User: My target is the putative restriction endonuclease domain-containing protein from Glomus cerebriforme: MPPLQPGEPDYPRVAPNFVVEIRSDSDSASRVHDKMLDWMIGGVDEAISIDPFTNIVKVYTRDLATNTVTCHEHHNCTRTTRIASQVLPGFVLSLYDILEV

The starting design is an antibody Fv: VH: DVQLQESGPSLVKPSQTLSLTCSVTGDSNGRLALSWIRKFPGNRLEYMGYVDYDDDTYYNPSLKSRISITRDTSKNQYYLDLNSVTTEDTATYYCANHNEFYWGQGTLVTVSA VL: DIVLTQSPATLSVTPGNSVSLSCRASQSVGYNLHWYQQKSHESPRLLIKYALILESGIPSRFRGRGRGTRFRLSINSVETEDFGMYFCQQSEDDNPTFGGGTKLEIK

Co-folded model of the target and the binder:
């Protein structure tokens, strides 16, 4: 289930904390990366950043044994690349409408 | 994955131009930004500059009058030219992926008469 | 330029003991600080990227901490292969810079 949205009642909702960020032309890569790490430190279970300018997709998860953030990088991504979620069973992120290549 | 390999002369005489090539494999979409970095004999590292995929460059101000970084997209090669070298330019030269922190193996260039 | 100051310049340690290396930036770099190890006659080896993230293949005794201007690299139970030079590098702006290094040597 997604995070609580603005204006919604503050009552319990159960969902994996899962975030996808697409870098816009107004953000530097370093700014997006800072946001992803702030999300992970804030308790998100999986964060995925998509950079359509470099065609790199980064998947951030937490290693529970070391209590550290890990990051797996997908380089040379194309419109046909598909990224499986590690926290949403069966969900596969398609890049078709996001990447130009 | 992207792989980087430096090549060029290991010995250059003072006042000459040092010219190095970085050969790149695995960059199928052509979006690589490539940096040159050198390590001096005292283990000090110096970032020299980069060229990005649309040929914008940045040069370290300390080198700006002497340095040129270019590329040939048809060959997947990147070039460093450093003019008017002195013995203080003796270093191990590396090419590196500017954004992703992957370095080539490096090549030692000695500047000596 | 963003100046990175590493301390101490040299750190002597008996294998099995733990150490902490410091890198301080002259202005905030967020999490955009990276740690490298360089042994004699080798290329720099990325240990920690983005202040916190252990690079694949690096032993878990290495750990990065920090955000902004103050960063640390910890090595729990130093092993003999850990001796060498350690550098921090920032990537916050278009002019990446390196710290002066910390030499980790046997006591």
């Amino acid at each position: 289930m997604p995070p609580l949205q603005p204006g919604e009642p503050d009552y319990p909702r159960v969902a994996p904390n899962f975030v996808v960020e697409i870098r816009s032309d107004s953000d530097s890569a370093s700014r997006v990366h800072d946001k992803m790490l702030d999300w992970m430190i804030g308790g998100v279970d999986e964060a995925i950043s998509i950079d359509p300018f470099t065609n790199i997709v980064k998947v951030y998860t937490r290693d529970l044994a070391t209590n550290t953030v890990t990051c797996h990088e997908h380089h040379n991504c194309t419109r046909t690349t598909r990224i499986a979620s590690q926290v949403l069973p069966g969900f596969v992120l398609s890049l078709y409408d996001i990447l130009e290549v | 994955d992207v792989q980087l390999q430096e090549s060029g002369p290991s010995l250059v005489k003072p006042s000459q131009t040092l010219s190095l090539t970085c050969s790149v494999t695995g960059d199928s979409n052509g979006r690589l930004a490539l940096s040159w970095i050198r390590k001096f004999p005292g283990n000090r590292l110096e970032y020299m500059g980069y060229v990005d995929y649309d040929d914008d460059t940045y040069y370290n101000p300390s080198l700006k009058s002497r340095i040129s970084i270019t590329r040939d997209t048809s060959k997947n090669q990147y070039y460093l030219d450093l003019n008017s070298v002195t013995t203080e330019d003796t270093a191990t030269y590396y090419c590196a992926n500017h954004n992703e922190f992957y370095w080539g193996q490096g090549t030692l260039v000695t500047v000596s008469a | 330029d963003i100046v990175l100051t590493q301390s101490p310049a040299t750190l002597s340690v008996t294998p099995g003991n733990s150490v902490s290396l410091s890198c301080r930036a002259s202005q905030s770099v967020g999490y955009n600080l990276h740690w490298y190890q360089q042994k004699s006659h080798e290329s720099p080896r990325l240990l920690i990227k983005y202040a916190l993230i252990l690079e694949s293949g690096i032993p878990s005794r290495f750990r990065g901490r920090g955000r902004g201007t103050r960063f640390r690299l910890s090595i729990n139970s130093v092993e003999t292969e850990d001796f060498g030079m350690y550098f921090c590098q920032q990537s916050e702006d278009d002019n990446p810079t390196f710290g002066g290094g910390t030499k980790l040597e046997i006591k």

How does it sit?

Reply: Structures and binding effects here are all computed, with no experiment behind them. Numbering runs sequentially along each chain, and residues without a VH or VL label are the target's.

VL Y31 in CDR-L1 lies against the helical residues D34 and L37. In CDR-L2, VL Y50 meets H33, VL L52 meets I41, and VL I53 reaches L37, Y60 and the strand from V69 to C71. In the framework, VL R67 and VL K49 form salt bridges with D38 and E73. VH E100 touches I56 and H75, close to the like-charged E73.

User: VL Y31 also hydrogen-bonds to D34 and D38. Predict the outcome of VL Y31L on complex formation.

Reply: It is predicted to be strongly disfavoured. The mutant has no reliable placement on the target. Leucine probably cannot replace the broad ring lying against the helix.

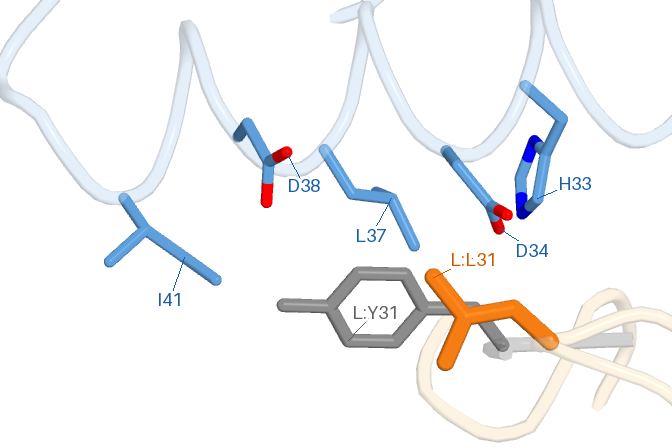
VL Y31L beside D34, L37 and D38, with the old side chain gray, the new one orange and target residues blue. These views use one predicted model apiece and draw its polar contacts as dashes; the text goes by what most predictions agree on, which may be fewer bonds.

User: Should VL G30P with VL Y31F be considered a gain-of-binding mutant? The glycine only grazes D34.

Reply: Yes, it is predicted to gain binding, and it becomes the parent sequence. The pose shifts: VL F31 covers D34, L37, D38 and I41, VL L54 makes a backbone hydrogen bond with V69, and VH loses contacts with F53 and H75. The ring may seat better and proline may stiffen the loop, but their contributions cannot be separated.

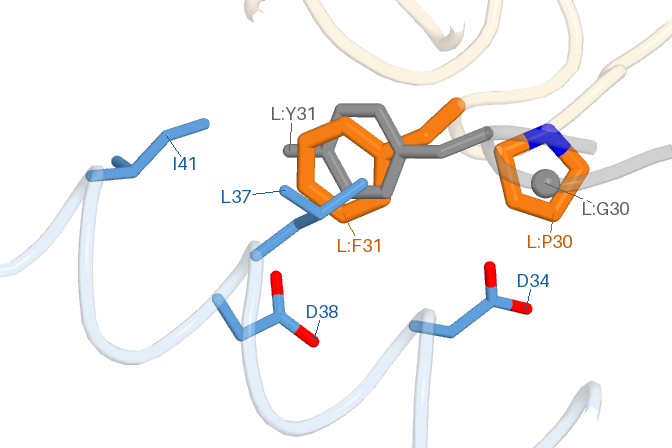
VL G30P and VL Y31F with D34, L37, D38 and I41.

User: VH E100 now has no lasting target contact. What does VH E100T do to affinity?

Reply: It raises predicted affinity and is carried forward. Threonine makes no steady contact either, so the contacts do not explain the gain.

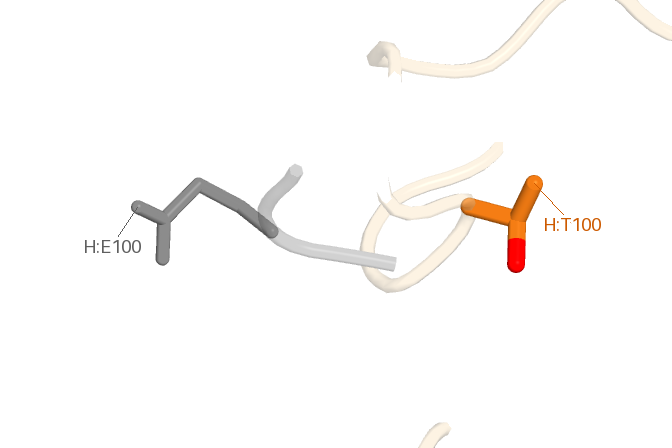
VH E100T, with the old binder laid onto the new pose and no target residue near enough to draw.

User: VL Y50 rests against H33. How does VL Y50D affect complex formation?

Reply: Complex formation is predicted to be favoured, so the swap joins the parent sequence. VL D50 hydrogen-bonds to H33, while VL I53 loses Y60. A short carboxylate may suit the histidine better than a bulky ring does.

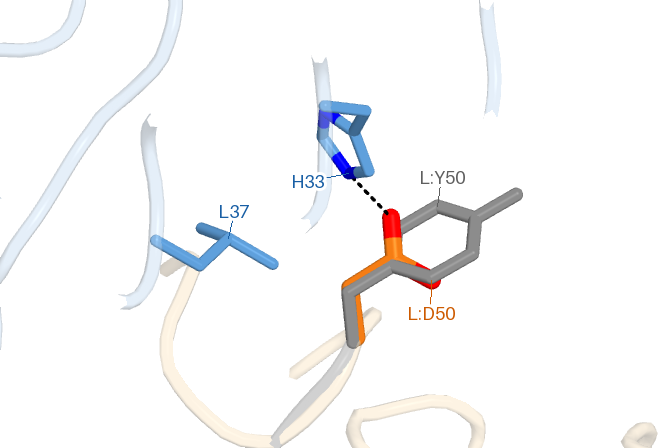
VL Y50D with H33 and L37.

User: VL F31 covers the helix, and VL I53 touches L37, T70 and C71. Does VL F31Y with VL I53T gain binding?

Reply: No, a large loss is predicted, with no dependable pose. Tyrosine was compatible with the starting pose, so suspicion falls on threonine, which offers less nonpolar surface than isoleucine.

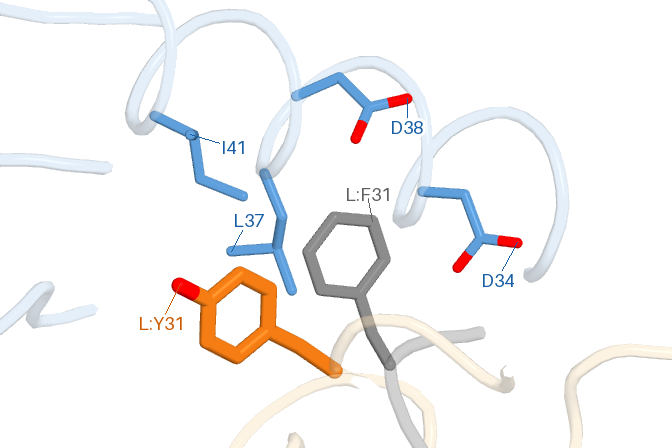
The VL F31Y swap with D34, L37, D38 and I41.

User: VL L52 touches L37 and I41, next to VL I53. What do VL L52F and VL I53M together do to affinity?

Reply: They sharply reduce predicted affinity. Both new residues keep the old contacts and add V69, but VL R63 loses its packing against N67 and T68, and VL R67 leaves I41. The altered shapes may push the framework away, though neither swap is isolated.

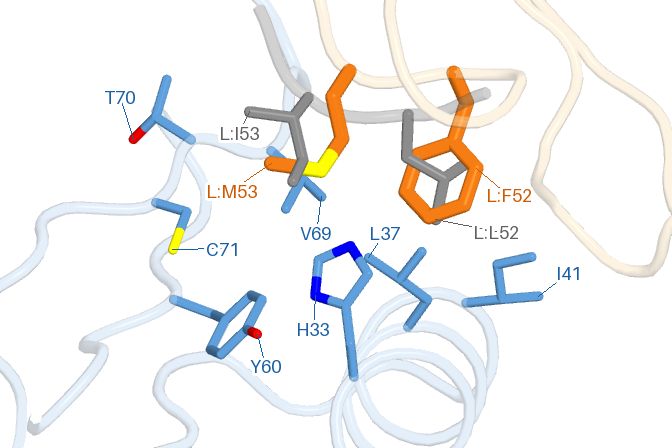
VL L52F and VL I53M with L37, I41, V69 and C71.

User: What is the outcome for complex formation of VL I53Y alone, replacing the isoleucine against L37, T70 and C71?

Reply: It is predicted to be heavily disfavoured, and no convincing pose emerges. The space between helix and strand probably fits isoleucine too closely to admit a phenol ring.

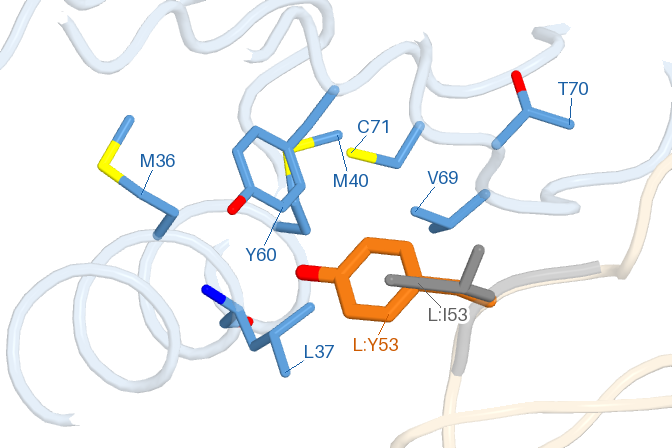
VL I53Y laid onto the parent pose, with L37, M40, Y60 and C71.

User: VL D50 bonds to H33, and VL I53 bridges helix and strand. Is VL D50E with VL I53F a gain-of-binding mutant?

Reply: No, it is predicted to lose a great deal. VL E50 keeps the bond and VL F53 adds H33 and V69, but the backbone bond from VL L54 to V69 disappears. The ring may wedge the loop off the strand, though glutamate could contribute.

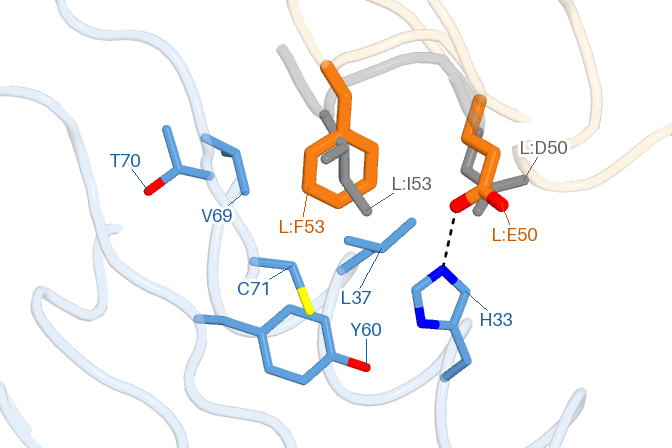
VL D50E and VL I53F with H33, L37, V69 and C71.

User: VL L52 lies on L37 and I41, while VL P96 has no steady target contact. What does VL L52I with VL P96W do to affinity?

Reply: Predicted affinity rises, and both swaps enter the parent sequence. VL I52 keeps L37 and I41 and adds V69, perhaps filling that nonpolar patch more snugly. VL W96 makes no lasting target contact, but an indirect contribution cannot be excluded.

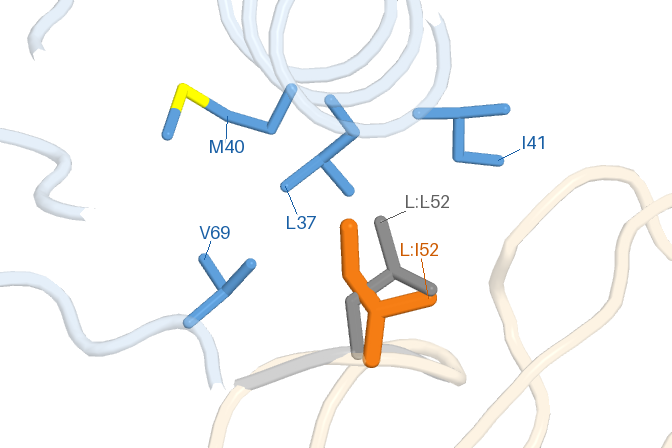
VL L52I with L37, M40, I41 and V69.

User: VL L54 touches T68 and bonds to the V69 backbone. Predict the effect of VL L54F on complex formation.

Reply: It is predicted to be disfavoured. Phenylalanine keeps both interactions, but VL I52 loses V69, and VL R63 loses T68 and its bond to the N67 backbone. The rigid ring likely disturbs its neighbours.

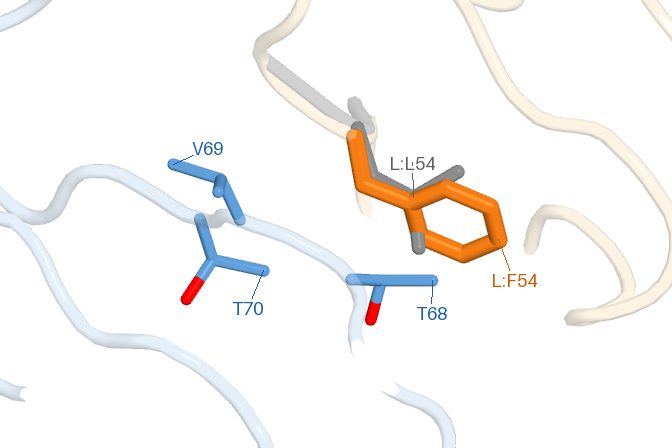
VL L54F with T68, V69 and T70.

User: VL I53 and VL L54 both lie along that strand. Does VL I53F with VL L54F gain binding?

Reply: No, the predicted loss is severe, and the placement becomes uncertain. Adjacent rings probably crowd the strand, in keeping with the earlier aromatic swaps at each position.

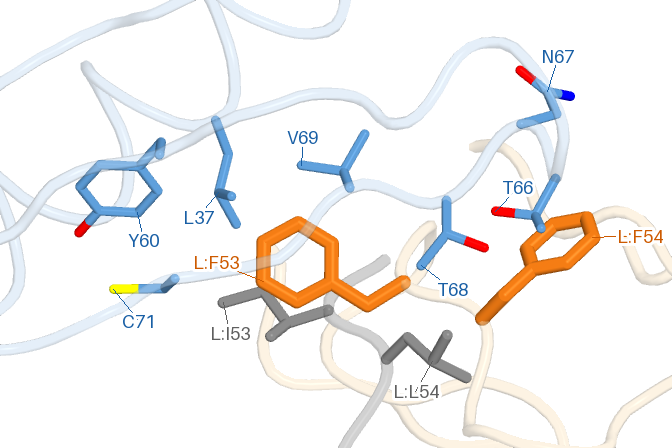
VL I53F and VL L54F with L37, Y60, T68 and V69.

User: VL F31 touches D34, L37, D38 and I41. What does VL F31Y alone do to affinity?

Reply: It leaves predicted affinity about the same, and the parent sequence stays. Tyrosine gives up I41 but hydrogen-bonds to the side chain and backbone of D38, plausibly an even trade. That further implicates VL I53T in the earlier pair, although the parent has since changed.

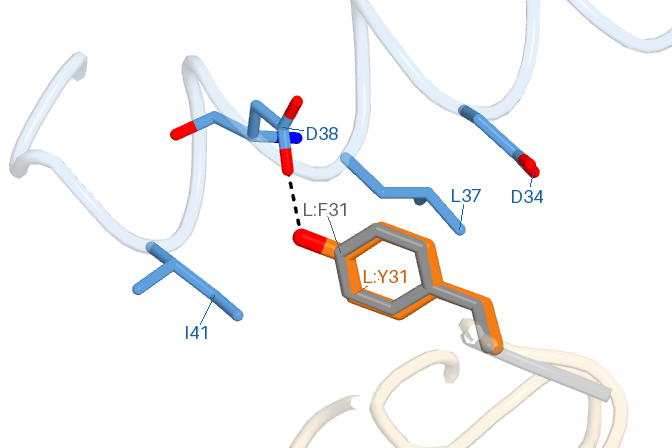
VL F31Y with D34, L37, D38 and I41.

User: VL I53 reaches L37, T70 and C71, and VL L54 meets T68 and V69. How does VL I53S with VL L54M affect complex formation?

Reply: It is predicted to be strongly disfavoured, without a trustworthy pose. Small, polar serine probably leaves isoleucine's space unfilled, though methionine's share is unknown.

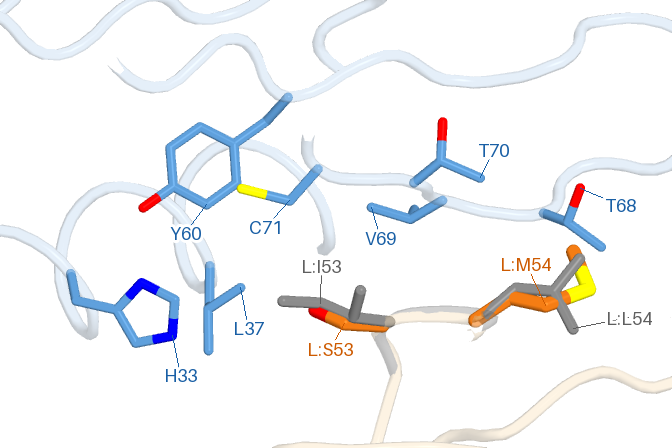
VL I53S and VL L54M laid onto the parent pose, with L37, T68, V69 and C71.

User: With VL F31 on the helix and VL L54 on the strand, should VL F31N with VL L54N count as gaining binding?

Reply: No, it is predicted to bind far more weakly. VL N31 retains only L37. VL N54 keeps leucine's contacts, though VL R63 loses its bond to N67. The missing ring is the likelier cause, but the pair cannot prove it.

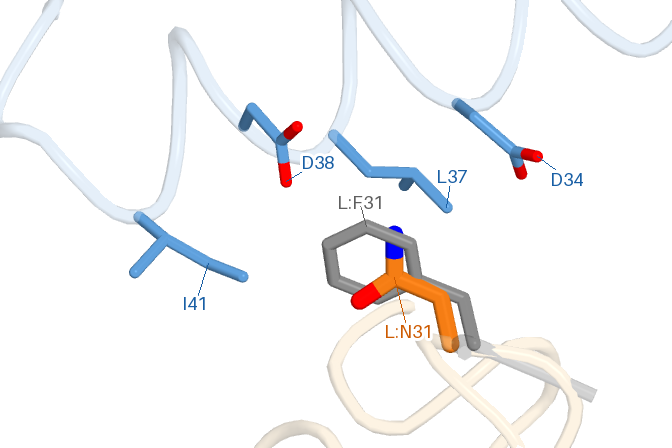
The VL F31N swap with D34, L37, D38 and I41.

User: VL I52 nestles against L37, I41 and V69. What does VL I52K do to affinity?

Reply: It greatly reduces predicted affinity, and the mutant finds no reliable pose. Burying a charge among those nonpolar side chains is probably costly.

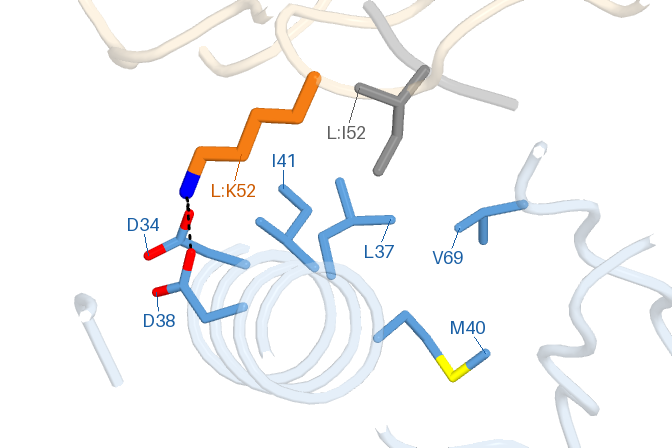
VL I52K with L37, M40, I41 and V69.

User: VL F31 spans the helix from D34 to I41, and VL D50 bonds to H33. Predict the outcome of VL F31M with VL D50S on complex formation.

Reply: It is predicted to be much less favourable. VL S50 still bonds to H33 and adds L37, but VL M31 loses D34 and D38, and VL I52 loses I41. A flexible chain seems a poor substitute for the ring, though losing aspartate's charge may also matter.

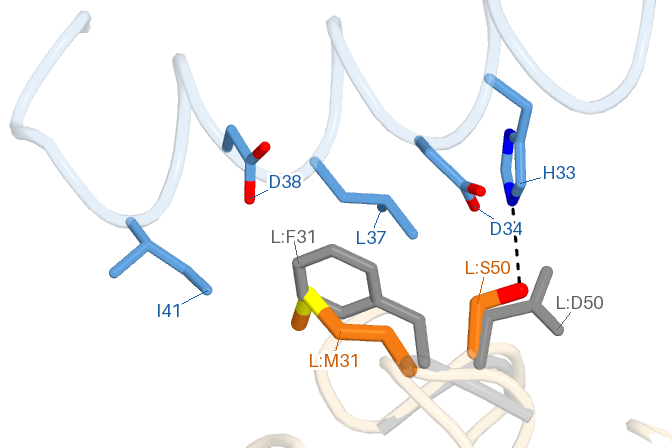
VL F31M and VL D50S with H33, D34, L37 and D38.

User: VL L54 contacts T68 and the V69 backbone. Is VL L54K a gain-of-binding mutant?

Reply: No, predicted binding is about neutral, so leucine stays. Lysine keeps both interactions and adds T70. The backbone bond needs no particular side chain, and the charge can presumably reach solvent.

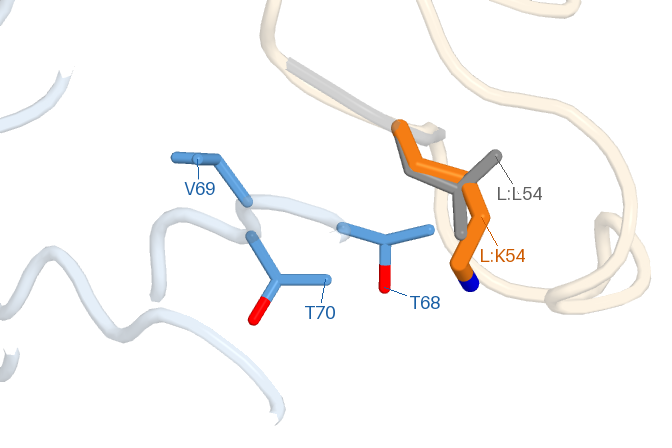
VL L54K with T68, V69 and T70.

User: Which design comes out best, and what does this target want?

Reply: The best carries VH E100T with VL G30P, Y31F, Y50D, L52I and P96W: VH: DVQLQESGPSLVKPSQTLSLTCSVTGDSNGRLALSWIRKFPGNRLEYMGYVDYDDDTYYNPSLKSRISITRDTSKNQYYLDLNSVTTEDTATYYCANHNTFYWGQGTLVTVSA VL: DIVLTQSPATLSVTPGNSVSLSCRASQSVPFNLHWYQQKSHESPRLLIKDAIILESGIPSRFRGRGRGTRFRLSINSVETEDFGMYFCQQSEDDNWTFGGGTKLEIK

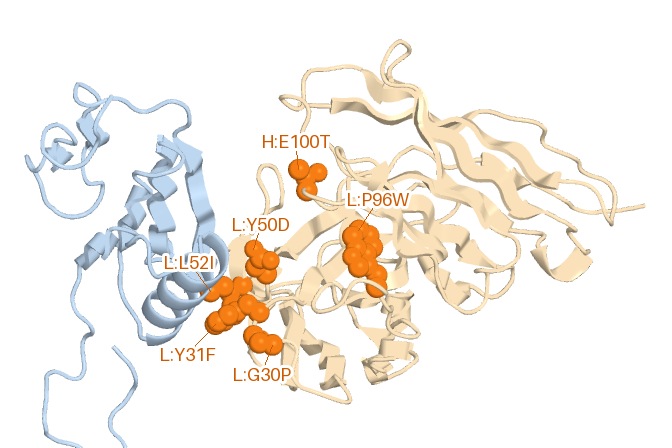
The final complex, with the target pale blue, the binder pale orange and the changed side chains as orange spheres.

It is predicted to bind far better than the start, through a confidently modelled interface carried by VL.

The predictions favour an aromatic ring, phenylalanine or tyrosine, at VL 31 against the helix, and aspartate at VL 50 to hydrogen-bond with H33. They favour branched aliphatic side chains at VL 52 and VL 53, covering L37, I41 and the strand from V69 to C71. VL 54 supplies a backbone bond to V69 and accepts leucine or lysine. Framework residues VL R63 and VL R67 flank the site, engaging N67 and D38, though neither is varied here.

They argue against removing the ring at VL 31, putting lysine at VL 52 or placing phenylalanine at VL 54. Above all, they favour keeping VL I53: every mutant that replaces it is predicted to bind far worse, even when it adds contacts, although only tyrosine is tried alone.